# Mutating a minibinder against a DipZ thioredoxin-like domain

The site posed a mixed chemical problem. A β-strand offered backbone groups in need of hydrogen-bond partners, aromatic and aliphatic side chains lay around it, and charged loops stood nearby. A binder had to cover the nonpolar surface without stranding polar groups away from water.

The target was a DipZ thioredoxin-like C-terminal domain-containing protein from Pseudomonadota. All structures and binding effects here were predicted by computation, and none is an experimental finding.

Target sequence: MGFVSPEGLRADAANAYSISQPGVNEWSLSGTWTIGAERAVLDKPDGSIVYRFSARDLHLVLGPGFRGKPVPFQVTIDGKAPGSDRGADADADGNGTVTSTRLYQLVRQSGDVEERTFEIRFFDSGVEAYAFTFG

Starting binder, 77 residues: MKELEEFYRLLREVGLKEESYKIVERIAKIIYKDSPEPIPVKEVEAEEKENSLVLYLKGEKDYSVEFLGDALGFFKN

Co-folded model of the target and the binder:
Amino acid sequence: MGFVSPEGLRADAANAYSISQPGVNEWSLSGTWTIGAERAVLDKPDGSIVYRFSARDLHLVLGPGFRGKPVPFQVTIDGKAPGSDRGADADADGNGTVTSTRLYQLVRQSGDVEERTFEIRFFDSGVEAYAFTFG
Amino acid sequence: MKELEEFYRLLREVGLKEESYKIVERIAKIIYKDSPEPIPVKEVEAEEKENSLVLYLKGEKDYSVEFLGDALGFFKN
């Protein structure tokens, strides 16, 4: 299925999306986003991306707001702080900041690789979300 | 550049349209930014989901890449 927000993908216009609880390898958005050809851009503060994954690493290619304005975020795994499963670009509470366009290392499962639900919440508008990577 | 033309050939082989190549290239360069080669990919596979696209980039290090943009408009026309 891929993208499972109930509103469906509505390209090139700001649309309010809702979380749909994803099955494995499905993802959804919450908040008001403009989905273009290259990326989704958050139009209003407090947006989220949710992905149910089964991989050692989950990363996102993200860019900051207009003129490089930093965008703070918080990651959760199964609704909880990532702790020892955090990637290099988040702290143990899941907090970090998008400061430049690059790959952000958000989750690296420390134990056995399990099926988990990833969520990242962005607190300010303008953040650019390009792609998930699993390595 | 020959490396870029080879990557574009791999994208063409999996059915991507030319207008998507620069988008995919940009994202791949970000992913492989620390590699001594710009895009050290030897094989590409594609998975078209109902409303998203996944590329599997294989080479020095393998990545599965799921696009958050509307990339299905550029896959196989």

In the starting model, the binder's third strand paired with the target strand from Y130 to F134, and its second helix lay against target E38, V61 and their neighbours. Each candidate was made from the incumbent, the best design so far, and compared with it.

## Candidate 1: V65D, E66F, F67N, A71D

Binder E66 had hydrogen-bonded to target W27 and Y51 and paired backbones with F132. Its neighbours V65 and F67 had only grazed the target, and A71 had no lasting contact. It seemed from the prediction that these mutations left affinity much lower.

The binder shifted to a different position, with residues 65 to 67 disengaged and D71 now pairing with target F134. Aspartate and asparagine are poor strand formers, so the pairing strand may have been weakened, although no single mutation could be blamed.

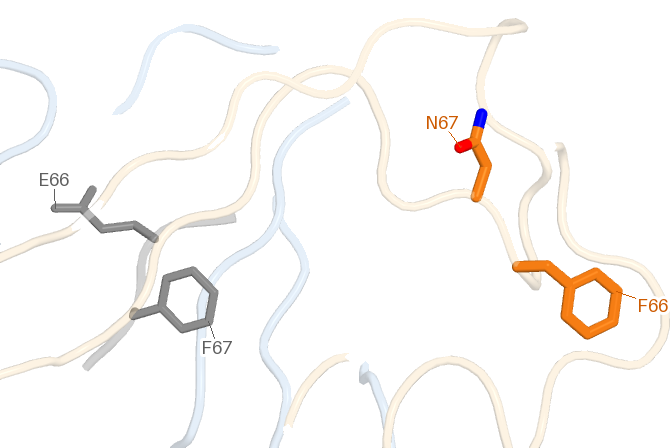
E66F and F67N, with the old binder laid onto the new pose; in these close-ups old side chains are gray, new ones orange and target residues blue, though none lay near enough to draw here. Each close-up shows one of several predicted models, with close polar atoms joined by dashes; the text counts only contacts that most of the models share.

## Candidate 2: K49R, Y63K, L68Y, F74L

Binder L68 had nestled among target W27, I49 and A129 to F132, while K49 had touched target M1, G2 and N25. Binder Y63 and F74 had been marginal. With all four changed, the computed outcome for binding was essentially no change.

Binder Y68 kept the backbone bond to target Y130 and the leucine's packing partners except I49, and R49 found a hydrogen bond to target Y51. The pocket apparently could accept an aromatic ring, at least in this combination. The incumbent stayed.

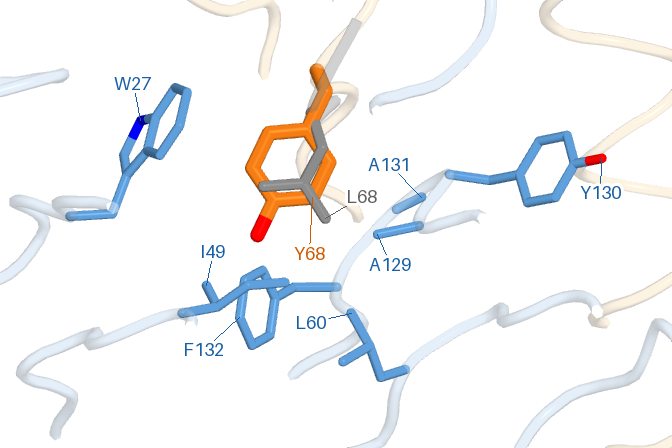
L68Y among target W27, I49, Y130 and F132.

## Candidate 3: E50S

Binder E50, in a loop, had rested against target M1. Against the incumbent, the E50S variant tied on predicted affinity and was not adopted. The shorter serine hardly reached M1, which suggested that this contact contributed little.

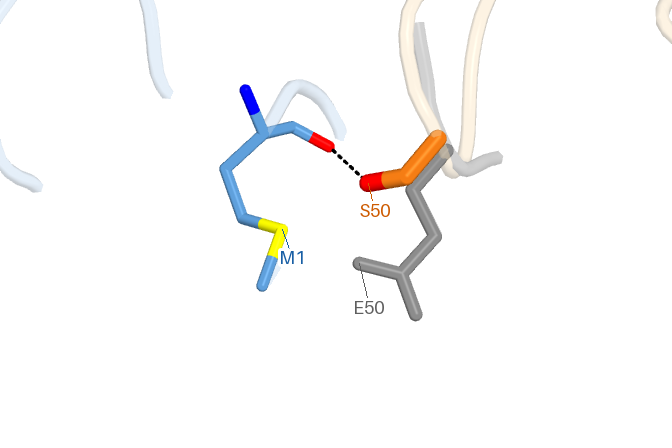
E50S beside target M1.

## Candidate 4: L68D

Binder L68 had filled the pocket around target W27, I49 and F132 and bonded through its backbone to Y130. Note on L68D: predicted binding went down sharply.

The model could no longer place the binder reliably, so new contacts could not be read. Leucine and tyrosine both offer a broad nonpolar surface, whereas aspartate is short and charged. Burying it in this pocket would probably cost hydration with little in return.

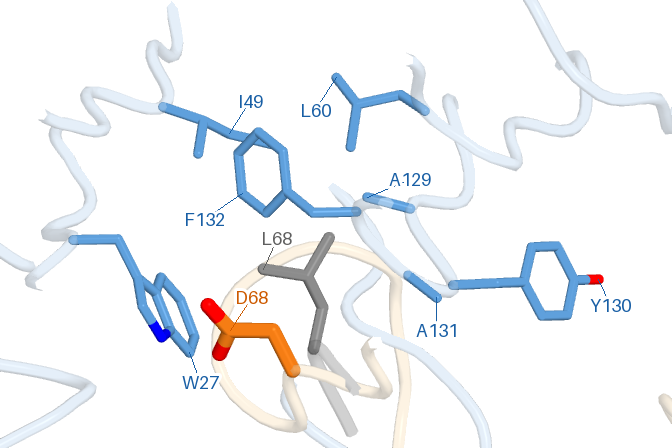
L68D, laid onto the earlier design's pose, with target W27, I49, Y130 and F132.

## Candidate 5: I31N

Binder I31, on the second helix, had leaned on target V61 and T133. The mutation appeared to leave modelled affinity far lower.

The asparagine only brushed target L103 and T133, and the helix also lost packing from I23 to target A37 and from R26 to target E38. A polar amide was likely a poor match for this nonpolar patch, loosening the helix along its length.

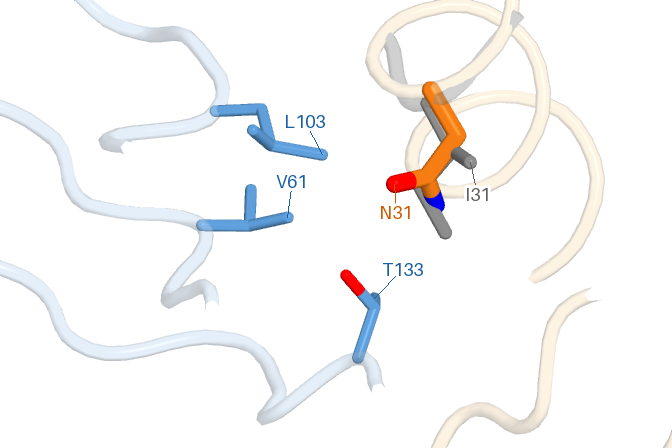
I31N near target V61, L103 and T133.

## Candidate 6: S52K

Binder S52, on the second strand, had lightly touched target G2, F3 and W27. Lysine took its place, and the predicted outcome was a decline in binding.

K52 formed hydrogen bonds to the target's N25 backbone and Y51. However, binder K49 came off target M1 and G2, and binder R26 off target Y130. The long side chain may have won its bonds by disturbing existing packing.

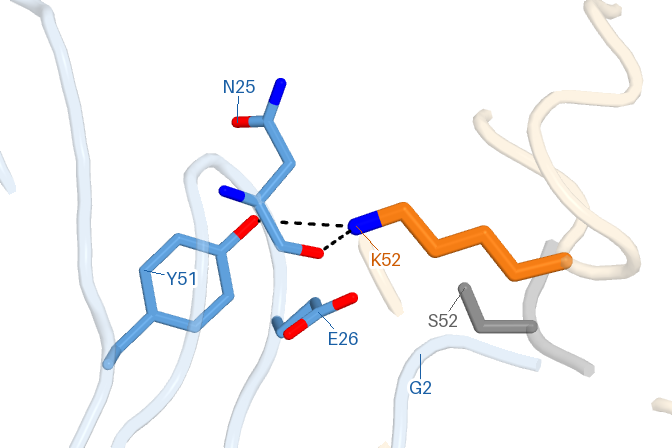
S52K near target G2, N25, E26 and Y51, with the old binder laid onto the new pose.

## Candidate 7: S35L

Binder S35, just past the second helix, had made no persistent contact. Against the incumbent, the S35L variant won on predicted affinity and was carried forward.

The leucine settled against target L103. Binder D34 also engaged L103, including its backbone, and binder N51 reached target L9, while binder R26 let go of target Y130. Candidate 2 had shown similar shifts at D34 and R26 without a gain, so the new leucine-to-leucine packing was the likelier cause.

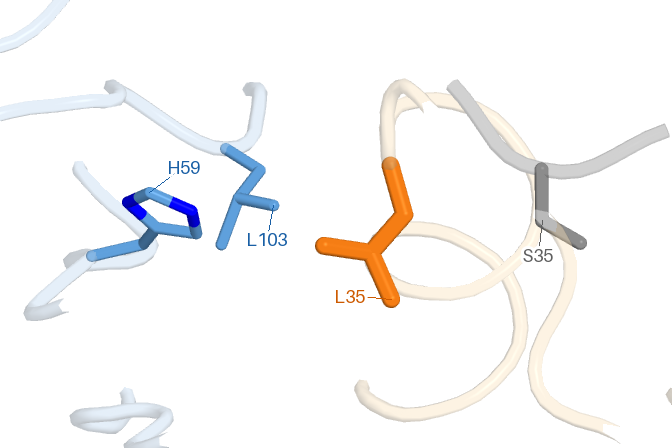
S35L near target H59 and L103, with the old binder laid onto the new pose.

## Candidate 8: D34M, V65Q, E66I, F67L

Binder D34 had bonded to the backbone of target L103, and E66 to target W27 and Y51. Binder V65 had rested on target T133, with F67 scarcely involved. Note on this set: computed binding fell steeply.

Binder M34 lay against target R102 instead. I66 kept the strand pairing and touched target Y51 and F134, but its side chain could not hydrogen-bond. Q65 and L67 behaved much like their predecessors. Losing polar anchors at both 34 and 66 plausibly explained the drop, though their shares were unknown.

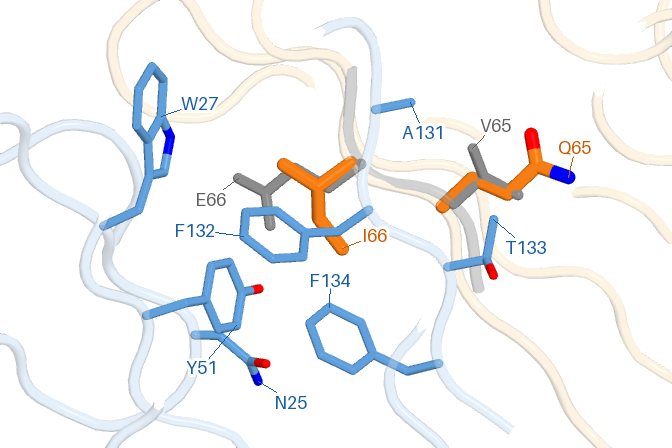
E66I and V65Q near target W27, Y51, F132 and T133.

## Candidate 9: R26K, S52D, E66Y, D70E

Binder R26 had packed and formed a salt bridge with target E38, and D70 had lain against target L9 and A11. Binder E66 had bonded to target W27 and Y51, with S52 just reaching W27. The prediction suggested that these mutations left affinity lower.

Binder K26 kept the salt bridge but not the packing, and E70 lost target L9 and A11. Binder D52 and Y66 both bonded to target W27, but the hydrogen bond to Y51 was gone. Even the charge-preserving swaps shed contacts, so side-chain shape may have mattered alongside charge.

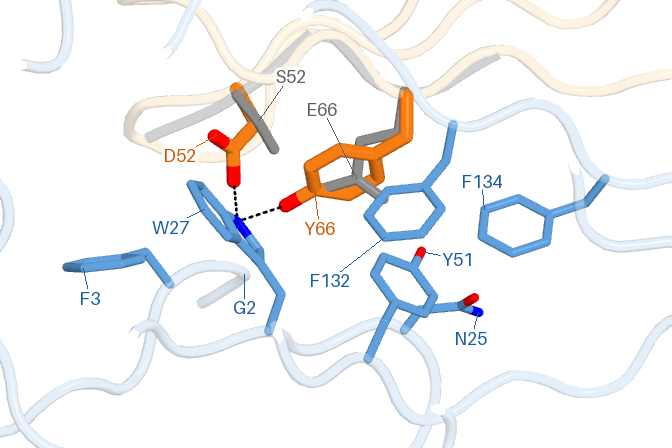
E66Y and S52D near target N25, W27 and Y51.

## Candidate 10: I27E, P36I, E50D, G69S

Binder I27 had touched target E38 and Y130, and P36 had touched target Q105. Binder E50 and G69 had only skimmed the surface. Once these were changed, the modelled outcome for binding was a decline.

Binder S69 bonded to the backbone of target A37, and D50 touched target M1. However, I36 lost target Q105, and both E27 and R26 lacked packing with target E38. Placing a carboxylate near that glutamate may have been unfavourable, but this was not tested alone.

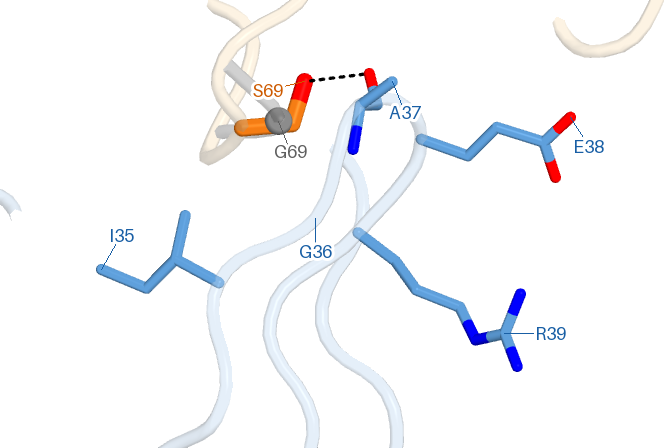
G69S beside the target stretch from I35 to R39.

## Candidate 11: K22E

Binder K22, on the second helix, had no stable contact with the target. Against the incumbent, K22E came out level on predicted affinity and was set aside. The glutamate made no contact either, so the charge reversal was probably too remote to matter.

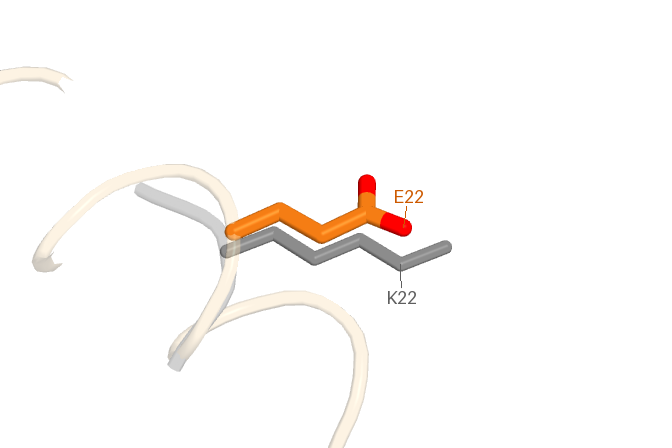
K22E, with no target residue near enough to draw.

## Candidate 12: L16S, V65I, E66Q, G69M

Binder V65 had met target T133, and E66 had bonded to target W27 and Y51. Binder G69 had skirted the target loop around A37, and L16 had been uninvolved. Note on these four: predicted binding stayed about where it was, and the incumbent remained.

Binder Q66 retained the strand pairing and the hydrogen bond to target Y51, hinting that a neutral amide could stand in for glutamate. Binder M69 gained packing on target A37 and E38, while I65 loosened from T133, so gains and losses may have cancelled.

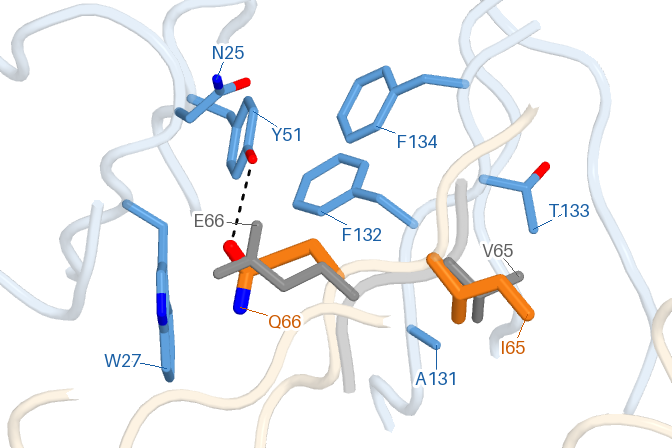
E66Q and V65I near target W27, Y51, F132 and T133.

## Candidate 13: S20A, P40I, Y63E, L72K

Binder Y63 had rested on target G135, whereas S20, P40 and L72 had no regular contact. It seemed that these mutations left predicted affinity higher, and all four entered the incumbent.

Binder E63 only grazed target F134 and G135, and the other three remained out of contact. The contacts did not explain the gain. Effects on the binder's own fold were possible, since alanine favours helices and lysine suits exposed loops.

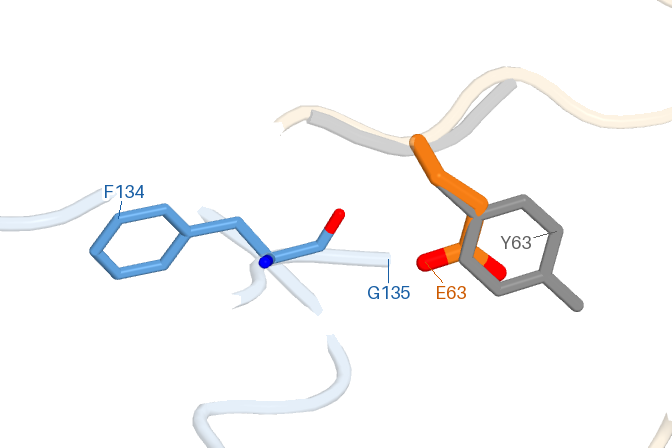
Y63E near target F134 and G135.

## Candidate 14: V65I, E66Q, G69M, D70K

Binder D70 had touched target L9 and A11 and paired backbones with G36. Binder V65, E66 and G69 had sat as before, by target T133, Y51 and A37 respectively. The computed outcome of changing them was a decline in binding.

Binder K70 kept the backbone bond and formed a salt bridge with target D12, but left L9. The other three mutations behaved much as in candidate 12, which had tied. Suspicion therefore fell on D70K, although the backgrounds differed. An exposed salt bridge may have been poor compensation for the aspartate's fit.

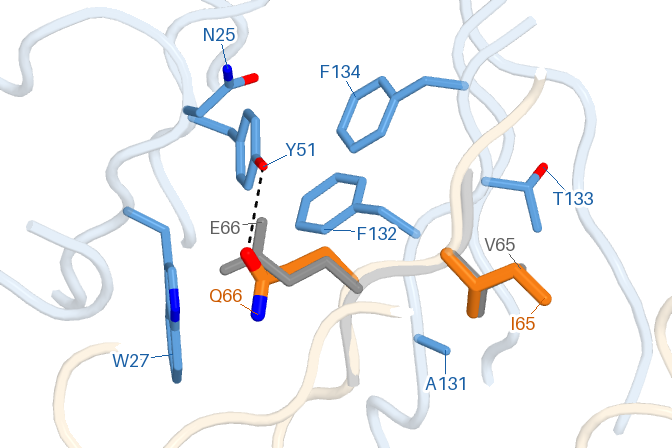
E66Q and V65I beside target W27, Y51, F132 and T133.

## Candidate 15: R26L, N51L, D62I, E66W

Binder R26 had formed the salt bridge to target E38, and E66 the hydrogen bonds to target W27 and Y51. Binder N51 had touched target L9, and D62 had been peripheral. Against the incumbent, this variant lost heavily on predicted affinity.

No dependable binding arrangement emerged. Every mutation replaced a polar side chain with a hydrophobic one, and removing the salt bridge and hydrogen bonds together was a plausible cause.

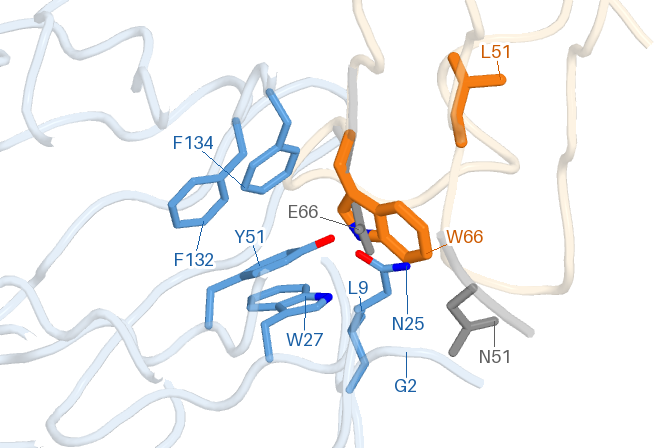
E66W and N51L with target L9, W27, Y51 and F132.

## Candidate 16: E63Y

Binder E63 had made only glancing contact with target F134 and G135. Note on restoring the tyrosine: modelled binding stayed put, and E63 was kept.

Binder Y63 regained target G135, while V65 slipped off target T133. The tie suggested that candidate 13's gain came from somewhere among S20A, P40I and L72K.

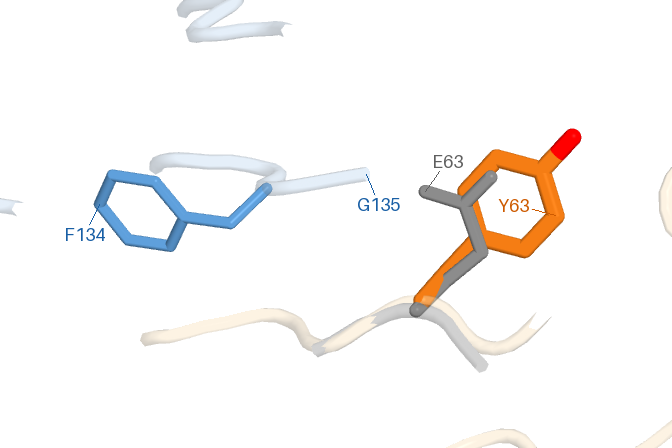
E63Y near target F134 and G135.

## Candidate 17: K61R

Binder K61, in a loop, had not held any contact. K61R appeared to leave predicted affinity where it was and was not retained. The arginine kept the charge and likewise stayed clear of the target, and a new touch between binder E63 and target F134 brought no evident benefit.

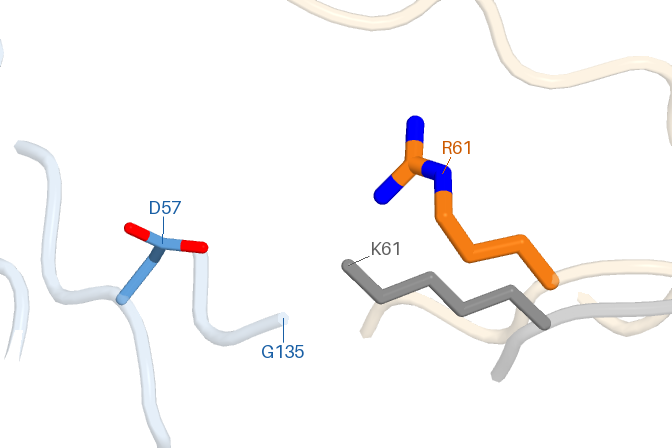
K61R near target D57 and G135.

## The final design

The best design was candidate 13, carrying S20A, S35L, P40I, Y63E and L72K. Its predicted binding was far better than that of the starting binder, and its interface was modelled with confidence.

Final binder: MKELEEFYRLLREVGLKEEAYKIVERIAKIIYKDLPEPIIVKEVEAEEKENSLVLYLKGEKDESVEFLGDAKGFFKN

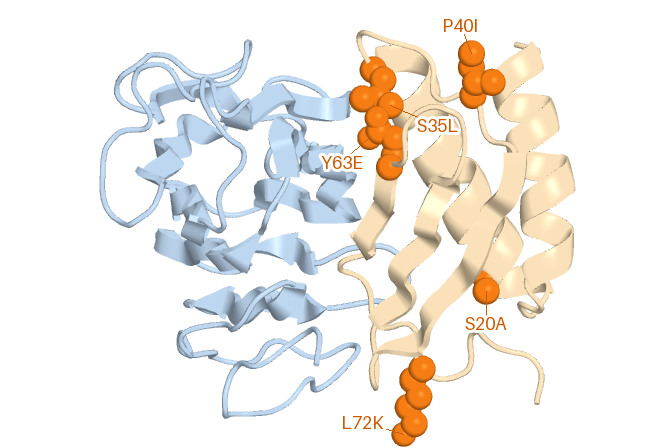
The final complex, with the target pale blue, the binder pale orange and side chains that differ from the start as orange spheres.

## What this target wants from a binder

The predictions favoured a binder whose S64, E66 and L68 paired backbones with target F134, F132 and Y130. Position 68 called for a large, mostly nonpolar side chain, with leucine working and tyrosine tolerated. Position 66 appeared to suit glutamate or glutamine, able to hydrogen-bond to target Y51. Every candidate with a hydrophobic or aromatic residue there did worse, though always alongside other mutations.

Around the second helix, the models favoured hydrophobic side chains at binder 31, against target V61 and T133, and at 35, against target L103. More tentatively, they favoured keeping binder R26 for target E38, D34 for the L103 backbone and D70 beside target L9 and A11. Binder positions 22, 50, 61 and 63 tolerated the swaps tried.

The changes most clearly disfavoured were aspartate at binder 68, asparagine at 31 and lysine at 52. An added hydrogen bond or salt bridge did not reliably improve predicted binding when existing packing was lost with it.